Q: What is the target?

A: Ribosome maturation factor RimM from Desulfobacterales, possibly just one domain of it. The binder is an antibody Fv with heavy (HC) and light (LC) chains, each numbered sequentially.

Q: The target sequence is: MLQGDYLLIGKIVGVHGLKGVLKIVSFAESLSFFIPDSELILKHAGHEQQTCIVKWSKPHKQQNVLLCLYGIDNCTQAESLIDYELFVEASCLPELEQGTYYWKDLIGLWVFTEDETFLGELVSIMPTGSNDVYVIKDRDKEILIPALESVVLNINLEDQIMQVRLPEGLL

The starting antibody is: VH: EVHLLESGGNLVQPGGSLRLSCAASGFTFMAKEMSWVRQAPGKGLEWVSGVDPPGRNTDYADAVKGRFTITRDNSKNTLYLQMNSLRAEDTAIYYCAKISIVRKKRIFLSWGQGTLVTVSS VL: DIQMTQSPSSLSASVGDRVTITCQASQDISSGLAWYQQKPGKAPELRIYDATKLLTGVPSRFSGSGSGTDFTFTISSLQPEDIATYYCQQALSLPLTFGPGTKVDIK

Folding the sequences together gives this model.
Amino acid sequence: MLQGDYLLIGKIVGVHGLKGVLKIVSFAESLSFFIPDSELILKHAGHEQQTCIVKWSKPHKQQNVLLCLYGIDNCTQAESLIDYELFVEASCLPELEQGTYYWKDLIGLWVFTEDETFLGELVSIMPTGSNDVYVIKDRDKEILIPALESVVLNINLEDQIMQVRLPEGLL
Amino acid sequence: EVHLLESGGNLVQPGGSLRLSCAASGFTFMAKEMSWVRQAPGKGLEWVSGVDPPGRNTDYADAVKGRFTITRDNSKNTLYLQMNSLRAEDTAIYYCAKISIVRKKRIFLSWGQGTLVTVSS
Amino acid sequence: DIQMTQSPSSLSASVGDRVTITCQASQDISSGLAWYQQKPGKAPELRIYDATKLLTGVPSRFSGSGSGTDFTFTISSLQPEDIATYYCQQALSLPLTFGPGTKVDIK
Repeated sequence: MLQGDYLLIGKIVGVHGLKGVLKIVSFAESLSFFIPDSELILKHAGHEQQTCIVKWSKPHKQQNVLLCLYGIDNCTQAESLIDYELFVEASCLPELEQGTYYWKDLIGLWVFTEDETFLGELVSIMPTGSNDVYVIKDRDKEILIPALESVVLNINLEDQIMQVRLPEGLL
Repeated sequence: EVHLLESGGNLVQPGGSLRLSCAASGFTFMAKEMSWVRQAPGKGLEWVSGVDPPGRNTDYADAVKGRFTITRDNSKNTLYLQMNSLRAEDTAIYYCAKISIVRKKRIFLSWGQGTLVTVSS
Repeated sequence: DIQMTQSPSSLSASVGDRVTITCQASQDISSGLAWYQQKPGKAPELRIYDATKLLTGVPSRFSGSGSGTDFTFTISSLQPEDIATYYCQQALSLPLTFGPGTKVDIK
């Protein structure tokens, strides 16, 4: 949701562990907002806004995101940020690239090979600075798929499927 | 957690050679520019060298150009600095640092502990 | 290459004093300036980036201002834990360059 020069992308709802990790409810339509070295804006009523820089992030249970920020290293610091909202500056909105998708839209996709072999369900995404890694699970079997154009051939959100071409040696 | 650990600092004679290593973890090493920054005893910070993610483009401070070579091994998450023709003025703590590009500017958010290089006879 | 200068080279102040450090670039760097704090025996830590932006977790008594060639770093009320050397860094272009540093002590 755009609010003047800022887009609301999430809210800090809790802490995780003892080393300053934040639990976020994500409102973002793009996974690129939470990649390492992304700049985010923290806002809370009655406080001056702050800027922050993502150290790492990963998807978490119940559509939450675990977020680690530079400068937030302990539980006390993290707790002081509960109820803050996360924004990105509108001028810094990433341009959509072919293959850019929202995390919420990707979690739960049925993943098939080019020849329609079922691989499993996309259950989590490991974001990186260059490309993401999709975690595909079928019962107790787990496959890691790089989010490359040569590998991820098609995403059909209406049908809830993803088609991939397996890199050599995967399976 | 981003972690950078330098090693290879030692006492060497002028004209000698030394290779520094920096083991990286907690981030996607192959996606980030890396730098060496040094600090002579009691002196300020000096950027020494940088390398882009593929390892193809390198830059050096004038003081070390032609003598130092920065390289990286993305399969081992390791940054290197080969230092040749060492001089007394190269005596410093050498830091490994990860470049973060924010608003198209290069800043240092993660540093190693540093490794001491001493050049004296 | 963009050369950076800082003033003063050192200062001593009392707890609660306002401290100001200036940094000048040899050419226009827009907002491409960062400020680092280095405590004895430790690696530098970023405090301010993009000239004015306070990194989360940094106390609000720290601030930065300026654009172009002239920049200022301010501690509004000096605390004992602020004893350190402070460096500016131009972040616009390679080679990256640092100011010579300002040592801050408590009287």

Where does it sit?

A: On acidic and hydrophobic strands and loops. HC Lys32, Lys98 and Arg103 pair with the target's Asp37, Glu39 and Glu89, while CDR-H3 and CDR-L2 cover its Ile53 and Tyr70. All structures and outcomes here are unverified computer predictions.

Q: What do HC S100I and I101Y, in CDR-H3, do?

A: They are predicted to diminish binding sharply. HC Ser100 hydrogen-bonds to target Asp37, which HC Ile101 only grazes. Isoleucine cannot make that bond, but the mutant has no reliable pose, and neither replacement can be singled out.

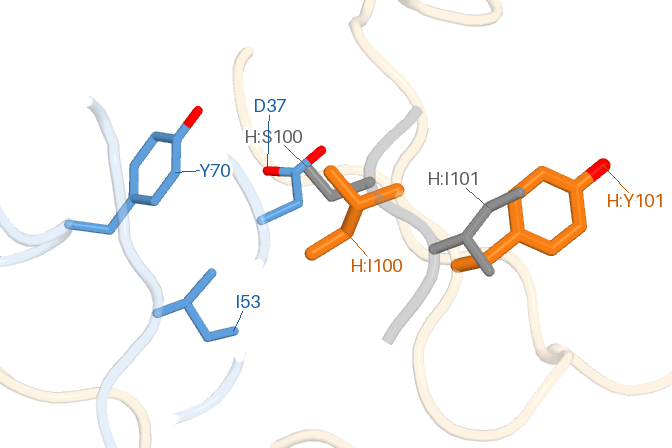
HC S100I and I101Y overlaid on the parent's pose near target Asp37, Ile53 and Tyr70, with old side chains gray, new ones orange and target residues blue. In every panel, a dashed line is a polar contact in that particular model; only those that persist from model to model count as bonds in the text.

Q: And LC Y49Q in the framework, with T56K in CDR-L2?

A: Predicted affinity falls steeply. LC Tyr49 hydrogen-bonds to target Glu39 and Thr51 and rests on Ile53. LC Thr56 bonds to the target's Thr51 backbone and lies against Cys52 and Ile72. The mutant cannot be placed confidently; losing the ring or crowding a lysine into that hydrophobic spot could be responsible.

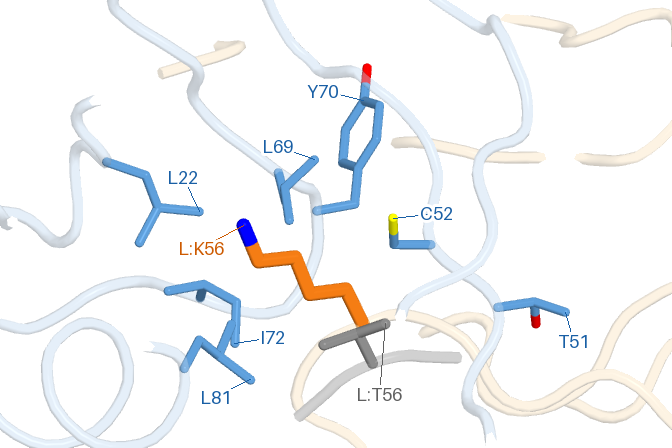
LC T56K overlaid on the parent's pose near target Thr51, Cys52 and Ile72.

Q: What about HC I101L and I107L, in CDR-H3?

A: The ranking holds level, and the parent sequence stays. Before and after, these side chains merely brush target Asp37 and Ile53 respectively, so their shape probably matters little.

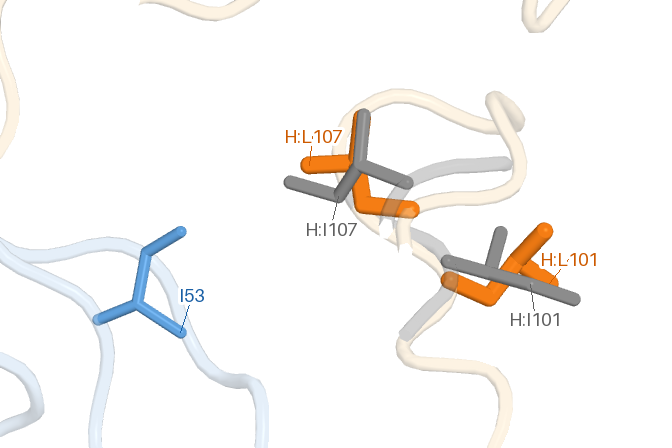
HC I101L and I107L, with target Ile53.

Q: How does HC L109Y, in the same loop, fare?

A: It ranks far lower. HC Leu109 nestles against target Ile53 and Tyr70, and no dependable pose emerges with tyrosine. The larger ring may be hard to accommodate in this particular parent sequence.

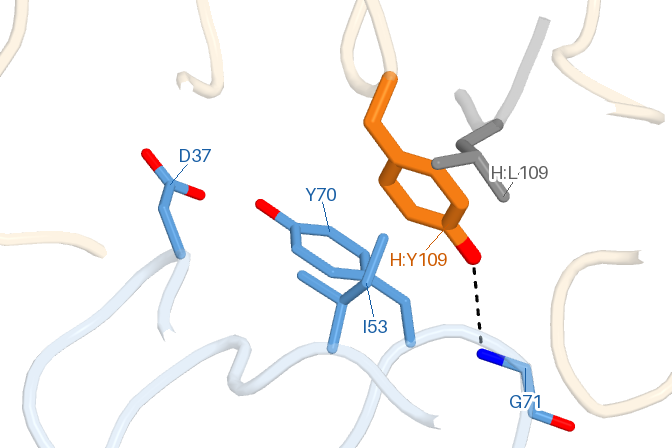
HC L109Y near target Asp37, Ile53 and Tyr70.

Q: What happens with HC E33S in CDR-H1 and D52N in CDR-H2?

A: The pair is predicted to boost binding and becomes the parent sequence. Neither original residue has a steady contact. Now HC Ser33 hydrogen-bonds to target Asp159, and HC Asn52 to Gln160 and the backbone of Glu158 and Asp159. HC Thr28 also reaches target Glu116, and HC Met30 settles on Trp110 and Phe118. Removing negative charge plausibly lets the antibody approach this acidic loop, though each replacement's share is unknown.

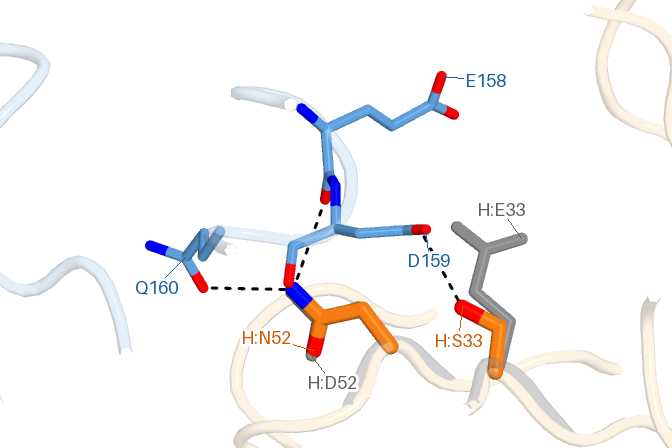
HC E33S and D52N by target Glu158, Asp159 and Gln160, with the old binder overlaid on the new pose.

Q: And LC L54V with T56S, in CDR-L2?

A: Predicted affinity is essentially unchanged, so neither is kept. LC position 54 hardly meets the target either way. LC Ser56 loses packing on target Leu42 and Ile72 but retains Cys52 and the backbone-to-backbone bond with Thr51, which may be enough.

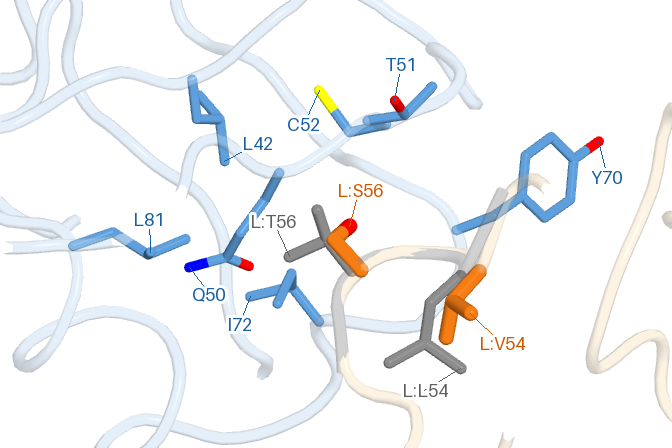
LC L54V and T56S near target Leu42, Thr51, Cys52 and Ile72.

Q: What does HC I101D do in CDR-H3?

A: Predicted affinity rises, and the replacement carries forward. Like isoleucine, aspartate only skims target Asp37 and Asn156, so its own contacts do not explain the gain. Elsewhere, HC Arg56 trades a hydrogen bond with target Gln160 for a salt bridge with Glu121, and HC Lys32 loses its bond to the target's Pro36 backbone.

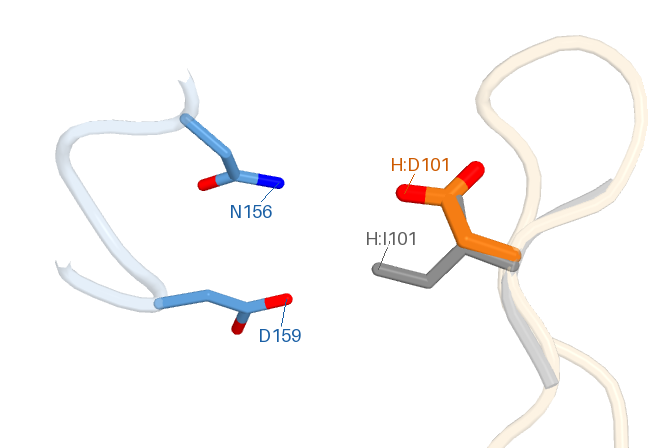
HC I101D near target Asn156 and Asp159.

Q: What about HC D101Y with S110I, both in CDR-H3?

A: This mutant ranks about the same and is set aside. HC position 101 stays peripheral, while HC Ile110 replaces serine's hydrogen bond to target Tyr70 with packing. That ring seems to accept either kind of partner.

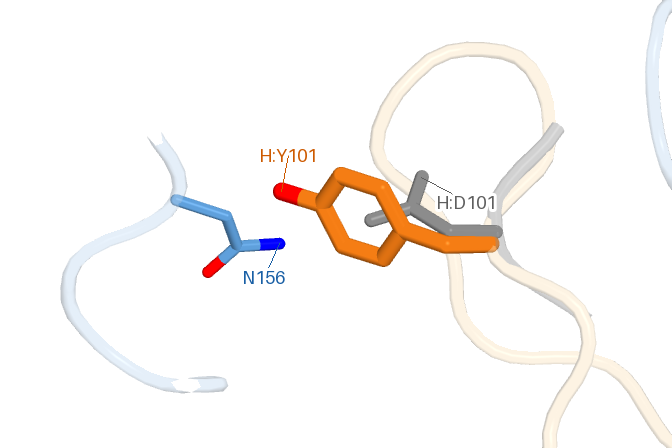
HC D101Y beside target Asn156.

Q: And HC S100I alone?

A: Predicted binding barely moves, so the parent sequence stands. Isoleucine gives up the hydrogen bond to target Asp37 but packs against both Asp37 and Ile53. LC Lys53 gains salt bridges to target Glu39 and Glu89, while HC Ser110 loses its bond to Tyr70. Gains and losses apparently cancel.

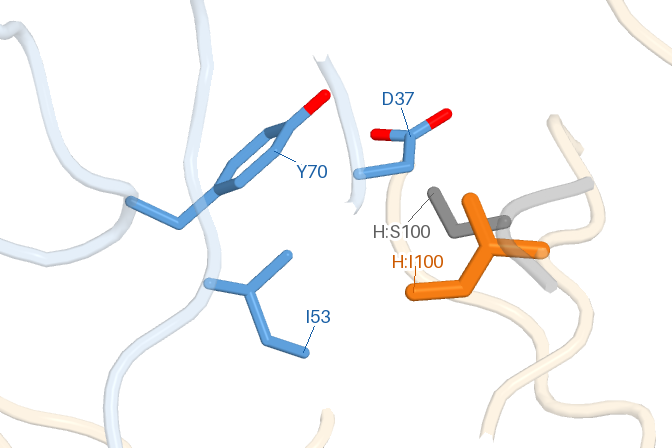
HC S100I among target Asp37, Ile53 and Tyr70.

Q: What if HC N57K, in CDR-H2, accompanies S100I?

A: The mutant ranks higher, and both replacements enter the parent sequence. HC Asn57 bonds to the target's Glu158 backbone; lysine instead reaches the Leu157 backbone and lies along Gln160. HC Ile100 packs as before. Since S100I alone is neutral, the lysine probably makes the difference, its length and positive charge suiting this acidic loop.

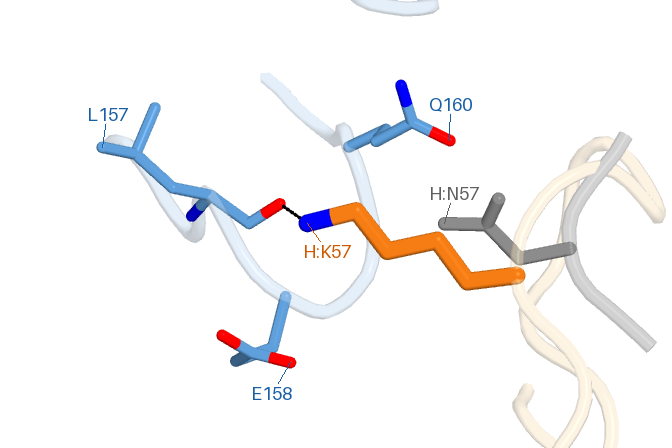
HC N57K near target Leu157, Glu158 and Gln160.

Q: How do HC P53V and P54V, in CDR-H2, fare?

A: They are expected to diminish binding greatly. HC Pro53 sits on target Asp159 and Ile161, and HC Pro54 on Trp110 and Gln160. The mutant's placement is uncertain. Valine is also nonpolar, so the prolines may matter for the loop shape they impose.

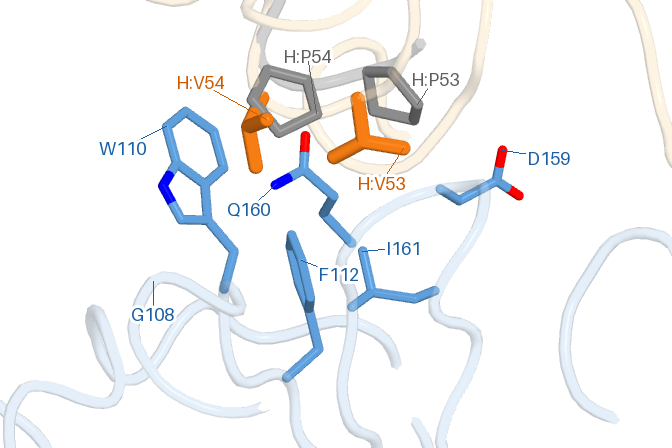
HC P53V and P54V near target Trp110, Asp159, Gln160 and Ile161.

Q: And HC K57N with D101I?

A: Predicted affinity falls with these reversions. HC Asn57 returns to the target's Glu158 backbone, giving up Leu157 and Gln160, while HC Ile101 makes only glancing contact. This fits the earlier gains without separating the two effects.

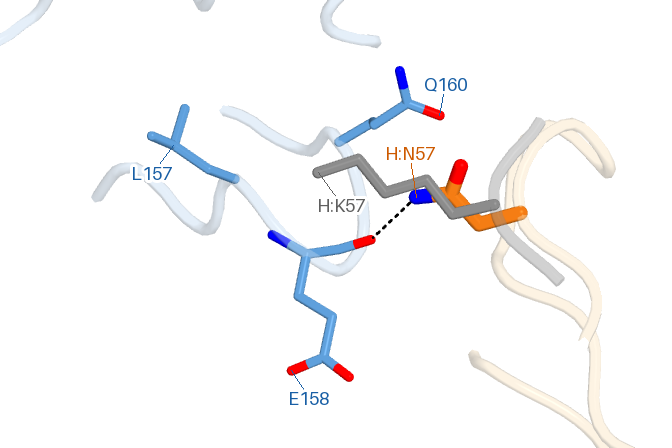
HC K57N near target Leu157, Glu158 and Gln160.

Q: What about HC S33M in CDR-H1 with L109Y?

A: The ranking is much the same, and neither is adopted. Methionine loses serine's hydrogen bond to target Asp159, while HC Asp101 gains one to Asn156. HC Tyr109 packs on target Tyr70 as leucine does. L109Y is therefore tolerated here, perhaps because the interface is now broader.

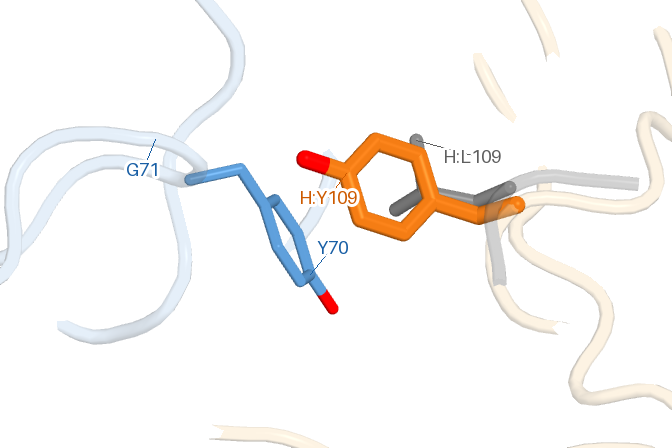
HC L109Y beside target Tyr70 and Gly71.

Q: What do HC G26S in CDR-H1 and P53N in CDR-H2 do?

A: The mutant ranks much lower. HC Gly26 bonds through its backbone to target Lys55, and HC Pro53 rests on Asp159 and Ile161. No trustworthy pose remains. Either replacement could alter a loop's shape, though both mutants lacking HC Pro53 fare badly.

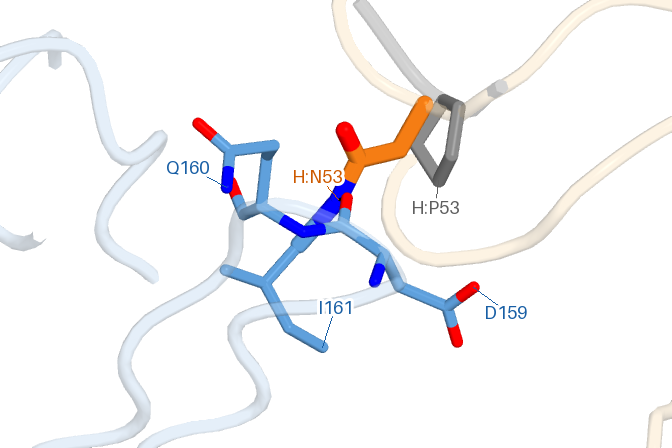
HC P53N near target Asp159, Gln160 and Ile161.

Q: And HC R103K, in CDR-H3?

A: Predicted affinity holds steady, and arginine stays. Lysine preserves the salt bridges to target Glu39 and Glu89 and the packing on Cys92, suggesting that either long, positive side chain serves.

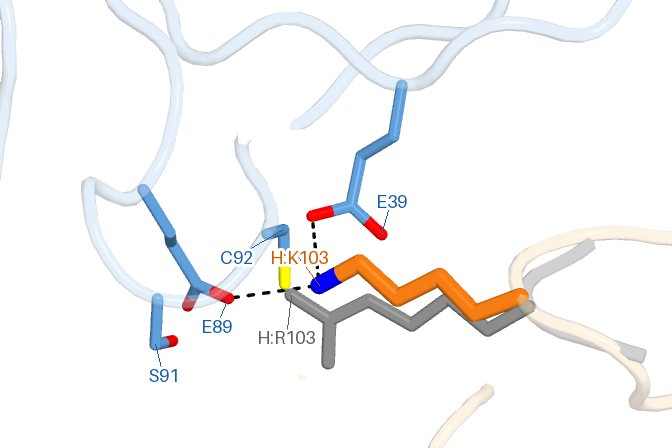
HC R103K near target Glu39, Glu89 and Cys92.

Q: What about HC K32R, in CDR-H1?

A: It ranks level with the parent sequence and is not kept. Arginine retains the salt bridges to target Asp37 and Glu116, adding packing on Asp37 and a bond to the Pro36 backbone. The shared charge seems to matter more than these additions.

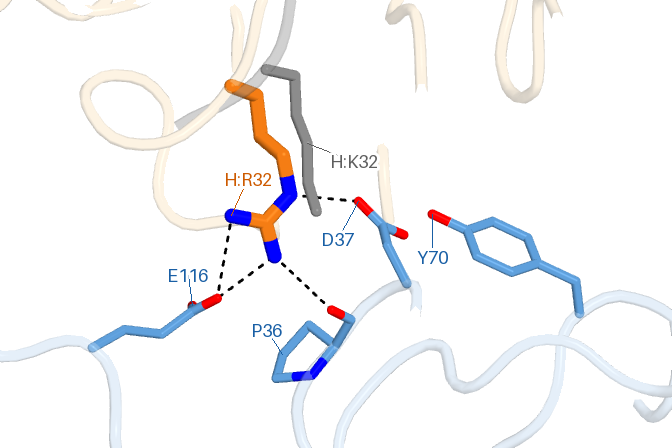
HC K32R near target Pro36, Asp37 and Glu116.

Q: Which design is best overall?

A: The one carrying HC E33S, D52N, N57K, S100I and I101D. It ranks far higher than the start, with moderate confidence in its predicted interface.

Its sequence is: VH: EVHLLESGGNLVQPGGSLRLSCAASGFTFMAKSMSWVRQAPGKGLEWVSGVNPPGRKTDYADAVKGRFTITRDNSKNTLYLQMNSLRAEDTAIYYCAKIIDVRKKRIFLSWGQGTLVTVSS VL: DIQMTQSPSSLSASVGDRVTITCQASQDISSGLAWYQQKPGKAPELRIYDATKLLTGVPSRFSGSGSGTDFTFTISSLQPEDIATYYCQQALSLPLTFGPGTKVDIK

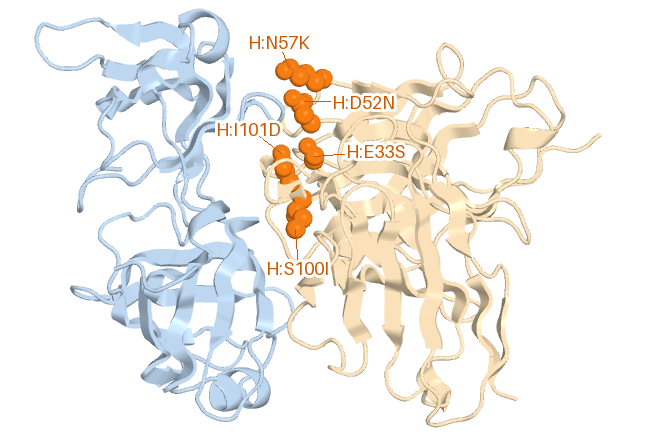
The final complex, target pale blue and binder pale orange, with side chains that differ from the start as orange spheres.

Q: What does this target want from a binder?

A: The predictions favor lysine or arginine at HC 32 and 103, facing the target's Asp37, Glu116, Glu39 and Glu89. Along its loop from Leu157 to Gln160, they favor neutral hydrogen-bonding residues at HC 33 and 52, and probably lysine at HC 57. Aspartate at HC 101 helps for unclear reasons.

Nonpolar surface suits the rest: HC Met30 and Pro54 on target Trp110, HC Ile100 and LC Tyr49 on Ile53, and HC Leu109 on Tyr70. A small residue at LC 56 maintains the backbone pairing with target Thr51.

The predictions argue against the acidic pair at HC 33 and 52 and against replacing the CDR-H2 prolines. Changing HC Gly26 or LC Tyr49, or putting lysine at LC 56, also looks risky, though each appears only in a double mutant.